# Tuning a minibinder against a Comamonadaceae DUF3223 protein

The surface this binder covered was a mostly helical face of a DUF3223 domain-containing protein from Comamonadaceae, with exposed hydrophobic side chains bordered by lysines and a few acidic residues. The 86-residue minibinder met it with helices 3 and 4 and their connecting loop. All structures and binding effects here were predicted by computer, not measured in a lab.

Target sequence: MAKSVTLTKSGRHWNTQTEARAHFSEMLGRYRKGQAVPIGKDHDDLLALLEIYDVSGSKRGCGVASFFLDEDREHEGNTNCFYVRRTDGSSEDFSVHKAAIFVSKLQSKK

Starting binder: NNHKKVKKLIKKARKLAKESAGSEEGREIAKKILKAMLEIILEMLDKGEITRKQKERYADVILELMNVFDVQNDEIFDLLLEVMAQ

This is the structural model for those sequences.
Amino acid sequence: MAKSVTLTKSGRHWNTQTEARAHFSEMLGRYRKGQAVPIGKDHDDLLALLEIYDVSGSKRGCGVASFFLDEDREHEGNTNCFYVRRTDGSSEDFSVHKAAIFVSKLQSKK
Amino acid sequence: NNHKKVKKLIKKARKLAKESAGSEEGREIAKKILKAMLEIILEMLDKGEITRKQKERYADVILELMNVFDVQNDEIFDLLLEVMAQ
């Protein structure tokens, strides 16, 4: 039984969790510290992933304005993660690695 | 304190992963550890003993451990969903 991952809202499908995680890991490598993710495919994939992962809505808060890459302040330095920029200017960290695992497990439930 | 209990269970689960992640016995022990962790976290949420960021970090650790042990148990995942929904 394949543990596929599907992001319907951005039109993405991976046959395995490993492929989905690789997609987001490669995406992390395309940005530098402080760089905003432009509107486009990466933005759409991040938003689609976040809307499933953010069960309580607390990462989205008042609404998503954009995503950016910056240093992971909650772990040892030299590690980067995506952040969601909210419409009020606040930000929240967003682990795409954990989110991909979560979506895979959620979508494996029947 | 309940944070200390959860951190001790994390250490136990990580040691178990190094020793037994691929075995059925290891998976069954892991399920018990994960359920205990989730129940303690729910208690901390009810009592206001845990911040949202601490809850998120614990939930992420539990999710990773479920992935390592290949836990597909609906009860444990439903408890995780309950934690994440708060």

## Helix 4 and the connecting loop

The first mutant was F77M, in helix 4, where the phenylalanine lay against target F102, K105, L106 and K109. Computed binding went up, making this the current lead. Methionine kept all four partners, and its flexible chain may have fitted among them more easily than a rigid ring.

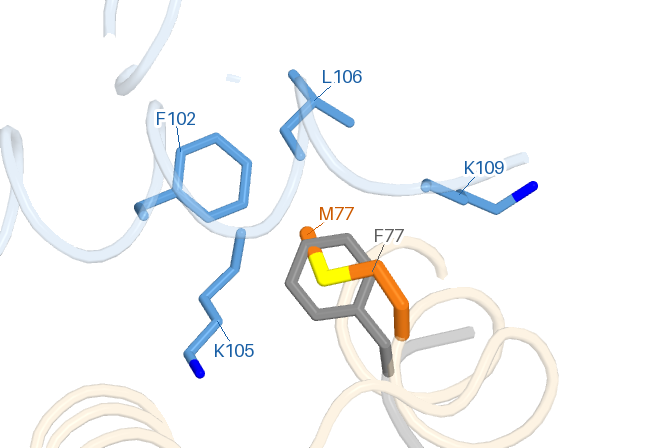
F77M beside target F102, K105, L106 and K109, with the old side chain gray, the new one orange and target residues blue. Only one of the repeated predictions is pictured each time, with dashes for its possible hydrogen bonds; the text goes by what most predictions agree on, which may be fewer bonds.

D74E lengthened a helix 4 aspartate that hydrogen-bonded to the backbone of target K110. The result was a predicted loss. Glutamate only grazed target K109 and K110, suggesting that the bond depended on aspartate's shorter reach.

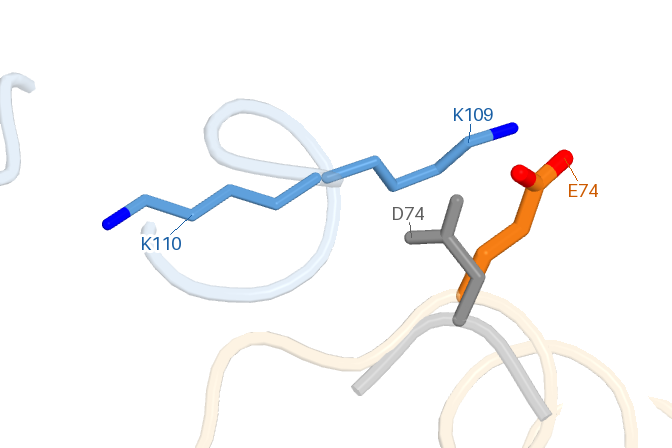
D74E near target K109 and K110.

M66N/D70I/L81Q changed a backbone hydrogen-bond partner of target K105, a loop residue brushing that lysine, and a leucine covering target F102 and L106. Computed binding fell sharply, and no reliable complex emerged. Polar glutamine on a hydrophobic patch was one plausible cause among the three.

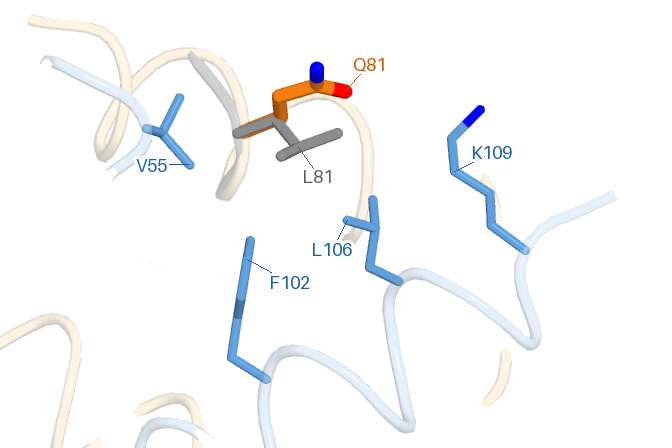
L81Q overlaid on the earlier pose, with target V55, F102, L106 and K109.

D70E/Q72N altered the loop, where D70 skimmed target K105 and Q72 rested on target S108. Computed binding went down. E70 remained peripheral, while N72 made only glancing contacts, perhaps being too short to settle against the target's serine.

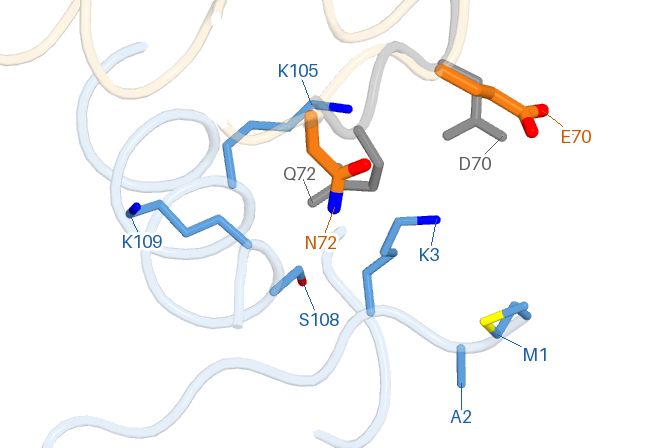
D70E/Q72N near target K3, K105, S108 and K109.

## The N-terminus and the helix 3 face

N1S changed the binder's first residue, which had no lasting contact with the target. Computed binding held level. Serine was equally uninvolved, and the lead kept its asparagine.

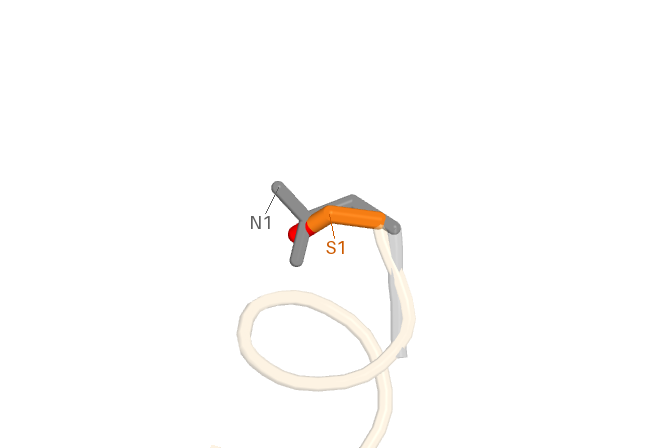
N1S, with no target residue close enough to draw.

K53D/L63M replaced a lysine salt-bridged to target E92 and D93, though near target K59, and a leucine against target I101 and F102. A large predicted loss followed. Binder D53 made no stable contact, probably repelled by the acidic pair, and M63 kept only target F102. The binder's hydrogen bonds to target Y53 and Q17 also disappeared.

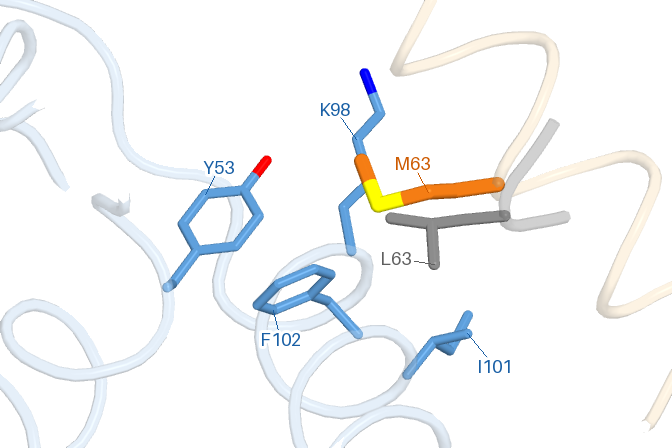
L63M among target Y53, K98, I101 and F102.

M66I swapped a residue whose backbone bonded to target K105. There was no clear predicted change, so M66 stayed. Isoleucine leaned against that lysine and binder D70 gained a salt bridge to it, while binder D60 traded its target Y53 bond for a salt bridge to target K98. These shifts may have cancelled out.

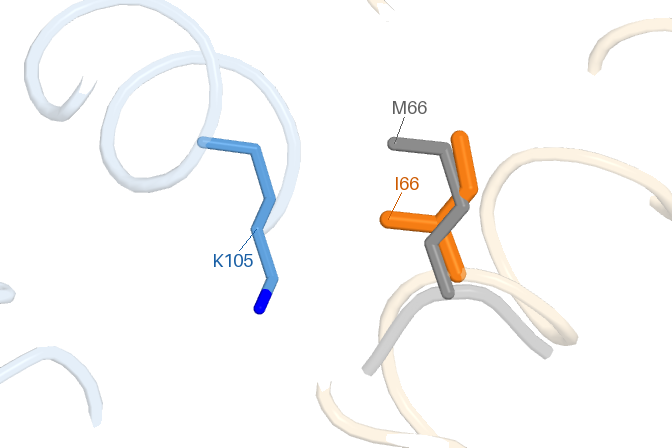
M66I beside target K105.

L63V/A85R shortened the leucine on target I101 and F102 and enlarged an alanine at the fringe of target V55 and S56. This brought a predicted loss. Valine kept both partners and arginine reached target V55, so the contacts offered no clear explanation.

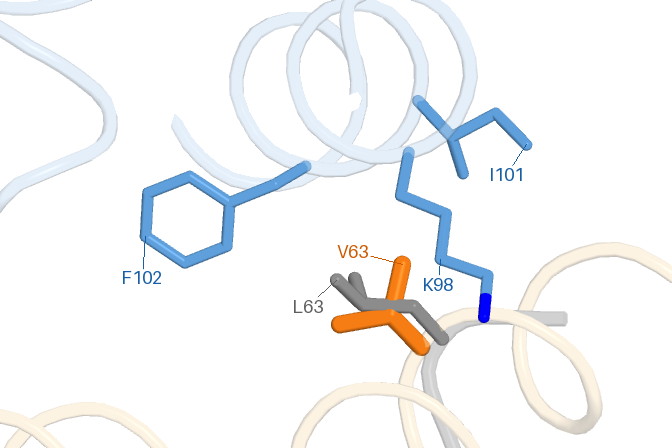
L63V with target K98, I101 and F102.

## The loop and the hydrophobic patch

Q72S trimmed the loop glutamine that lay against target S108. Computed binding dropped steeply. The binder had no dependable placement, which, together with the earlier asparagine mutant, suggested that this position needed glutamine's length.

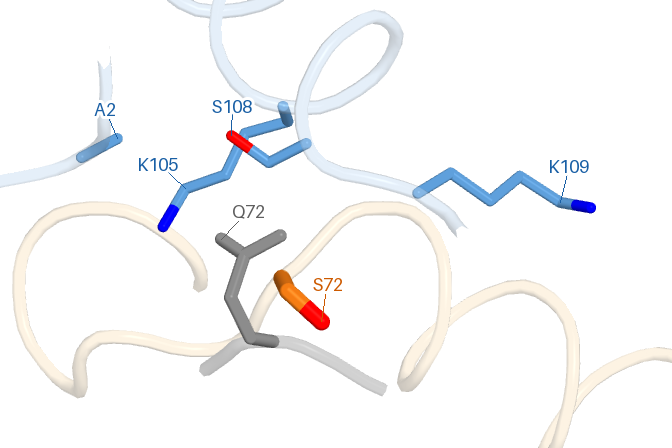
Q72S overlaid on the earlier pose, near target A2, K105, S108 and K109.

R57F/L63I/M84Y changed an arginine grazing target E74, the leucine on target I101 and F102, and a methionine against target Y53, V55 and F102. Computed binding declined. I63 and Y84 kept those partners, whereas F57 made no lasting contact. Losing a positive charge near the target's glutamate may have hurt, as may the altered shapes.

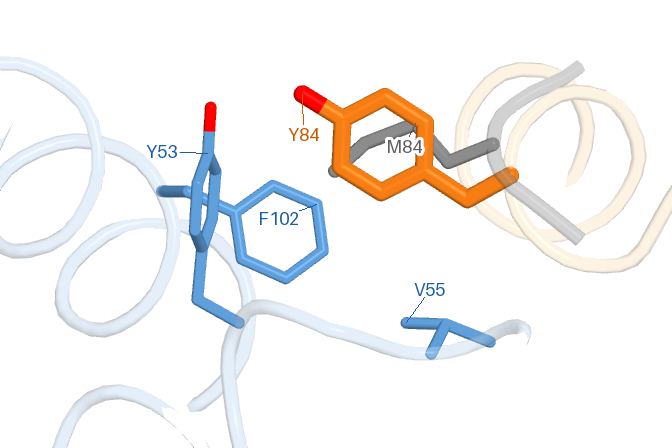
M84Y against target Y53, V55 and F102.

L63V/M77D/D78E combined the shortened leucine with changes to the methionine on target F102, K105, L106 and K109 and the aspartate salt-bridged to target K109. The predicted loss was large, leaving no credible binding mode. Burying a carboxylate at position 77 was a likely cost, though it was not tested alone.

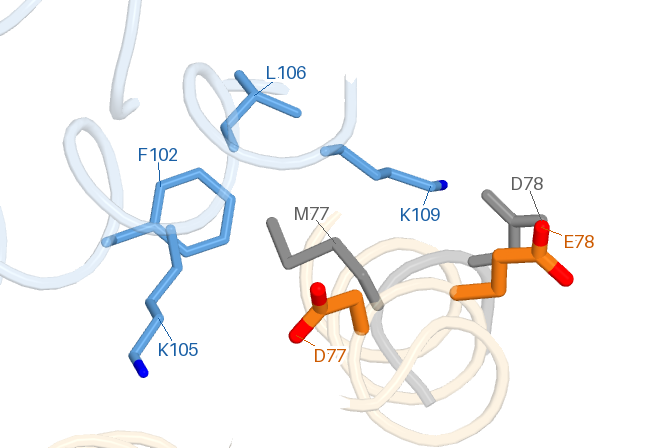
M77D/D78E near target F102, K105, L106 and K109.

M84D put an acid in place of the methionine covering target Y53, V55 and F102. Computed binding plunged, and the complex could not be modelled with confidence. Aspartate was presumably too short and polar to cover those side chains.

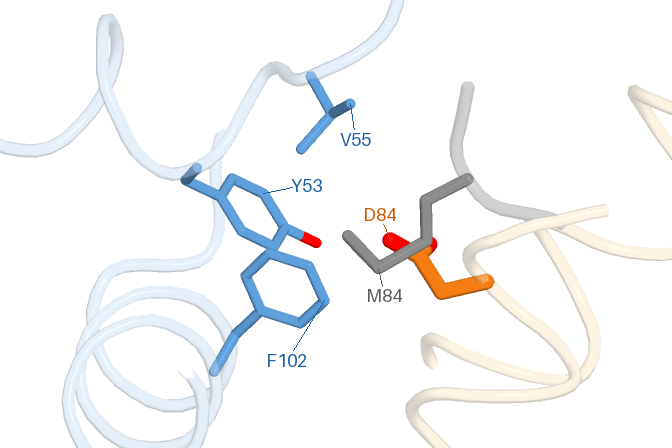
M84D beside target Y53, V55 and F102.

## The charged side of helix 3

D60Q neutralized and lengthened an aspartate that hydrogen-bonded to target Y53 and touched target K98. It produced a large predicted loss, with no trustworthy pose. A compact negative group apparently suited the space between the target's tyrosine and lysine.

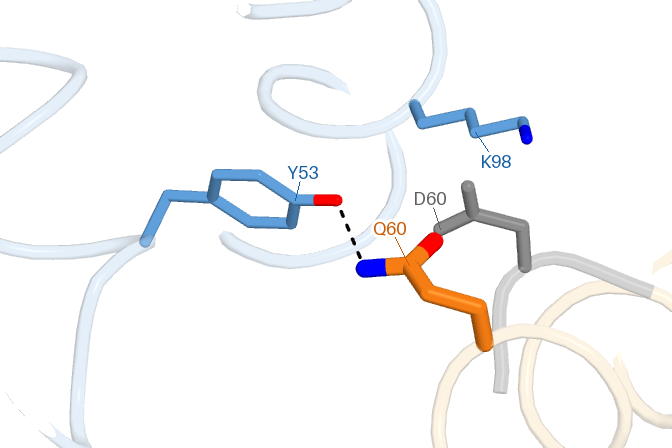
D60Q near target Y53 and K98.

R52Y/M66K replaced an arginine salt-bridged to target E92, though close to target R86, and the methionine bonded through its backbone to target K105. Computed binding went far down, leaving the binder's position uncertain. Losing the bridge or placing lysine beside lysine could each have contributed.

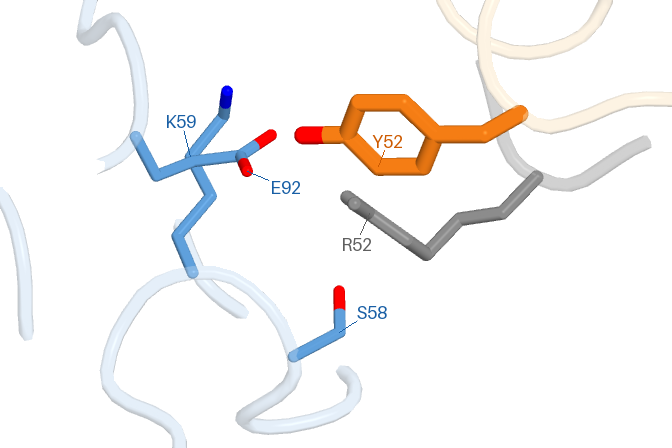
R52Y overlaid on the earlier pose, with target S58, K59 and E92.

R52K/E56R/M66F changed those two residues along with a glutamate that paired with target K59 and sat near target E92. The predicted loss was severe, and no convincing complex formed. The charge reversal facing the target's lysine was a reasonable suspect, but was not isolated.

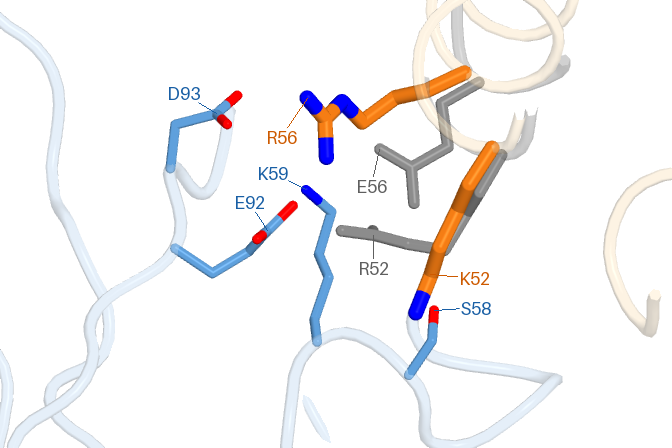
R52K/E56R overlaid on the earlier pose, with target S58, K59, E92 and D93.

## The C-terminal stretch of helix 4

L81W enlarged the leucine lying over target F102 and L106. Computed binding was essentially unchanged, and the lead kept leucine. Tryptophan contacted target V55 instead, while binder L80 took up contact with target F102, possibly compensating.

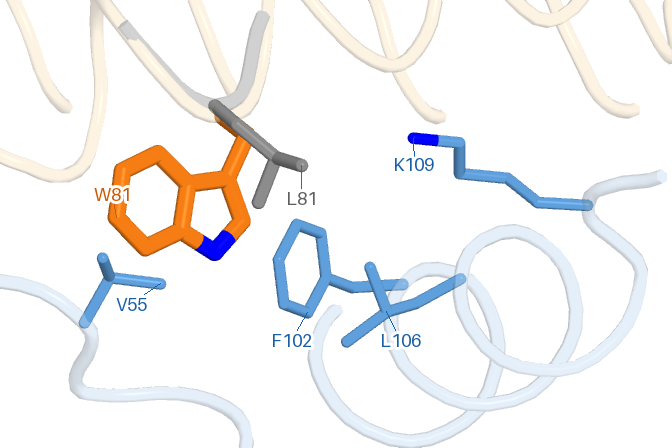
L81W among target V55, F102, L106 and K109.

L81I/M84K changed that leucine together with the methionine on target Y53, V55 and F102. The pair gave a predicted gain and became the current lead. I81 kept both partners and added target K109. K84 retained methionine's contacts, hydrogen-bonded to the backbone of target Y53, and made a backbone-to-backbone bond with target S56. Lysine's long hydrocarbon stem probably stood in for methionine as aspartate could not, though either mutation might have supplied the gain.

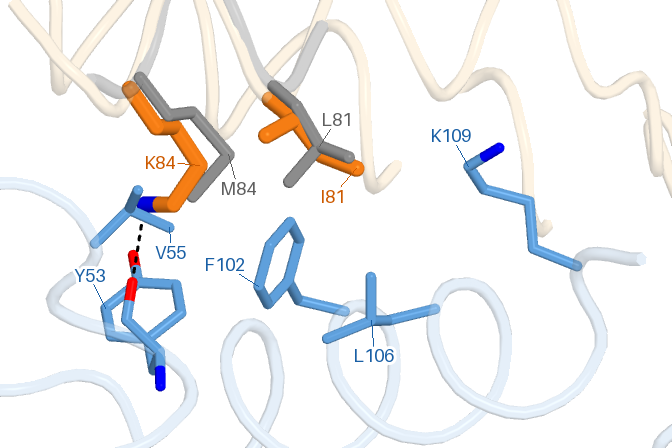
L81I/M84K with target Y53, V55, F102, L106 and K109.

## The scaffold and the loop's edge

K5R/G26A/V68A changed residues in helices 1, 2 and 3, none in regular contact with the target. Computed binding rose, and the current lead took on all three. The new residues were no more engaged, although binder L63 gained contact with target K98. Alanine favors helices more than glycine or valine does, so a steadier fold was possible, but the contacts did little to explain the result.

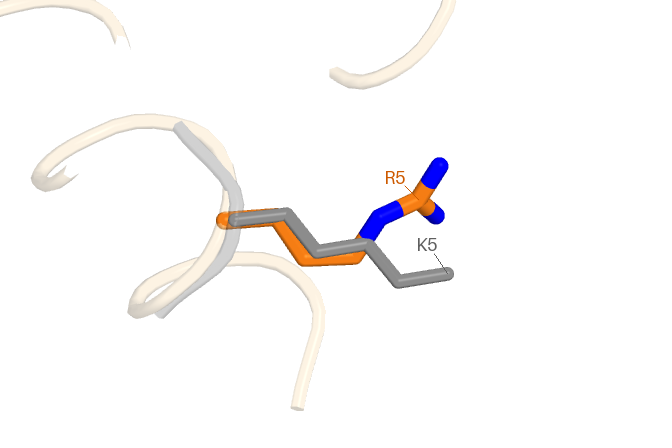
K5R, with no target residue within drawing range.

V71S/D74S replaced a loop valine whose backbone bonded to target K105 and the aspartate that touched target K109 and bonded to the K110 backbone. A large predicted loss resulted. Both serines only skimmed the target, and binder Q72 lost its hold on target S108 and the K105 backbone. The loop's bonds seemed to depend on one another.

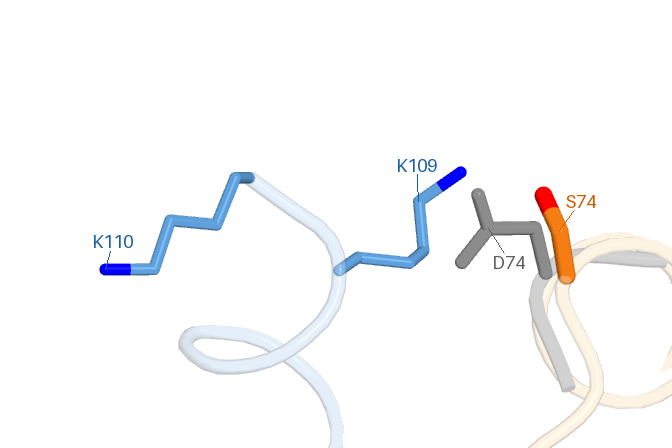
D74S near target K109 and K110.

## The whole interface

The best design carried K5R/G26A/V68A/F77M/L81I/M84K. It showed a large predicted gain over the start, with a confidently modelled interface.

Final binder: NNHKRVKKLIKKARKLAKESAGSEEAREIAKKILKAMLEIILEMLDKGEITRKQKERYADVILELMNAFDVQNDEIMDLLIEVKAQ

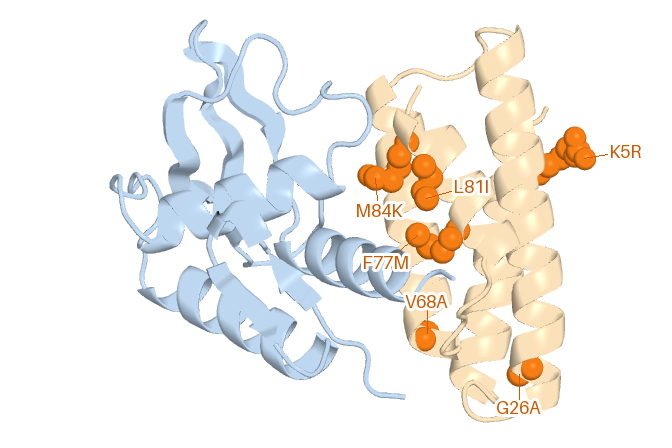
The final complex, with the target pale blue, the binder pale orange and side chains that differ from the start as orange spheres.

The predictions favored aliphatic cover around target F102, from binder L63, M77, L80 and I81. Position 84 suited a long, flexible chain across target Y53 and V55, with lysine adding a backbone bond. Around that core they favored a short acid at binder 60 facing target Y53 and K98, glutamine at 72 against target S108, and aspartate at 74 reaching the target K110 backbone. Each of those three suffered a predicted loss when changed alone.

The favored design also kept binder N67 bonded to target Q17, basic residues at 52, 53 and 57 toward the target's acids, and D70 and D78 paired with target lysines. The predictions argued for avoiding acids on the hydrophobic patch and shorter side chains at 72. Charge reversals along helix 3 and replacements for L63 also fared poorly, although they were only tried alongside other mutations.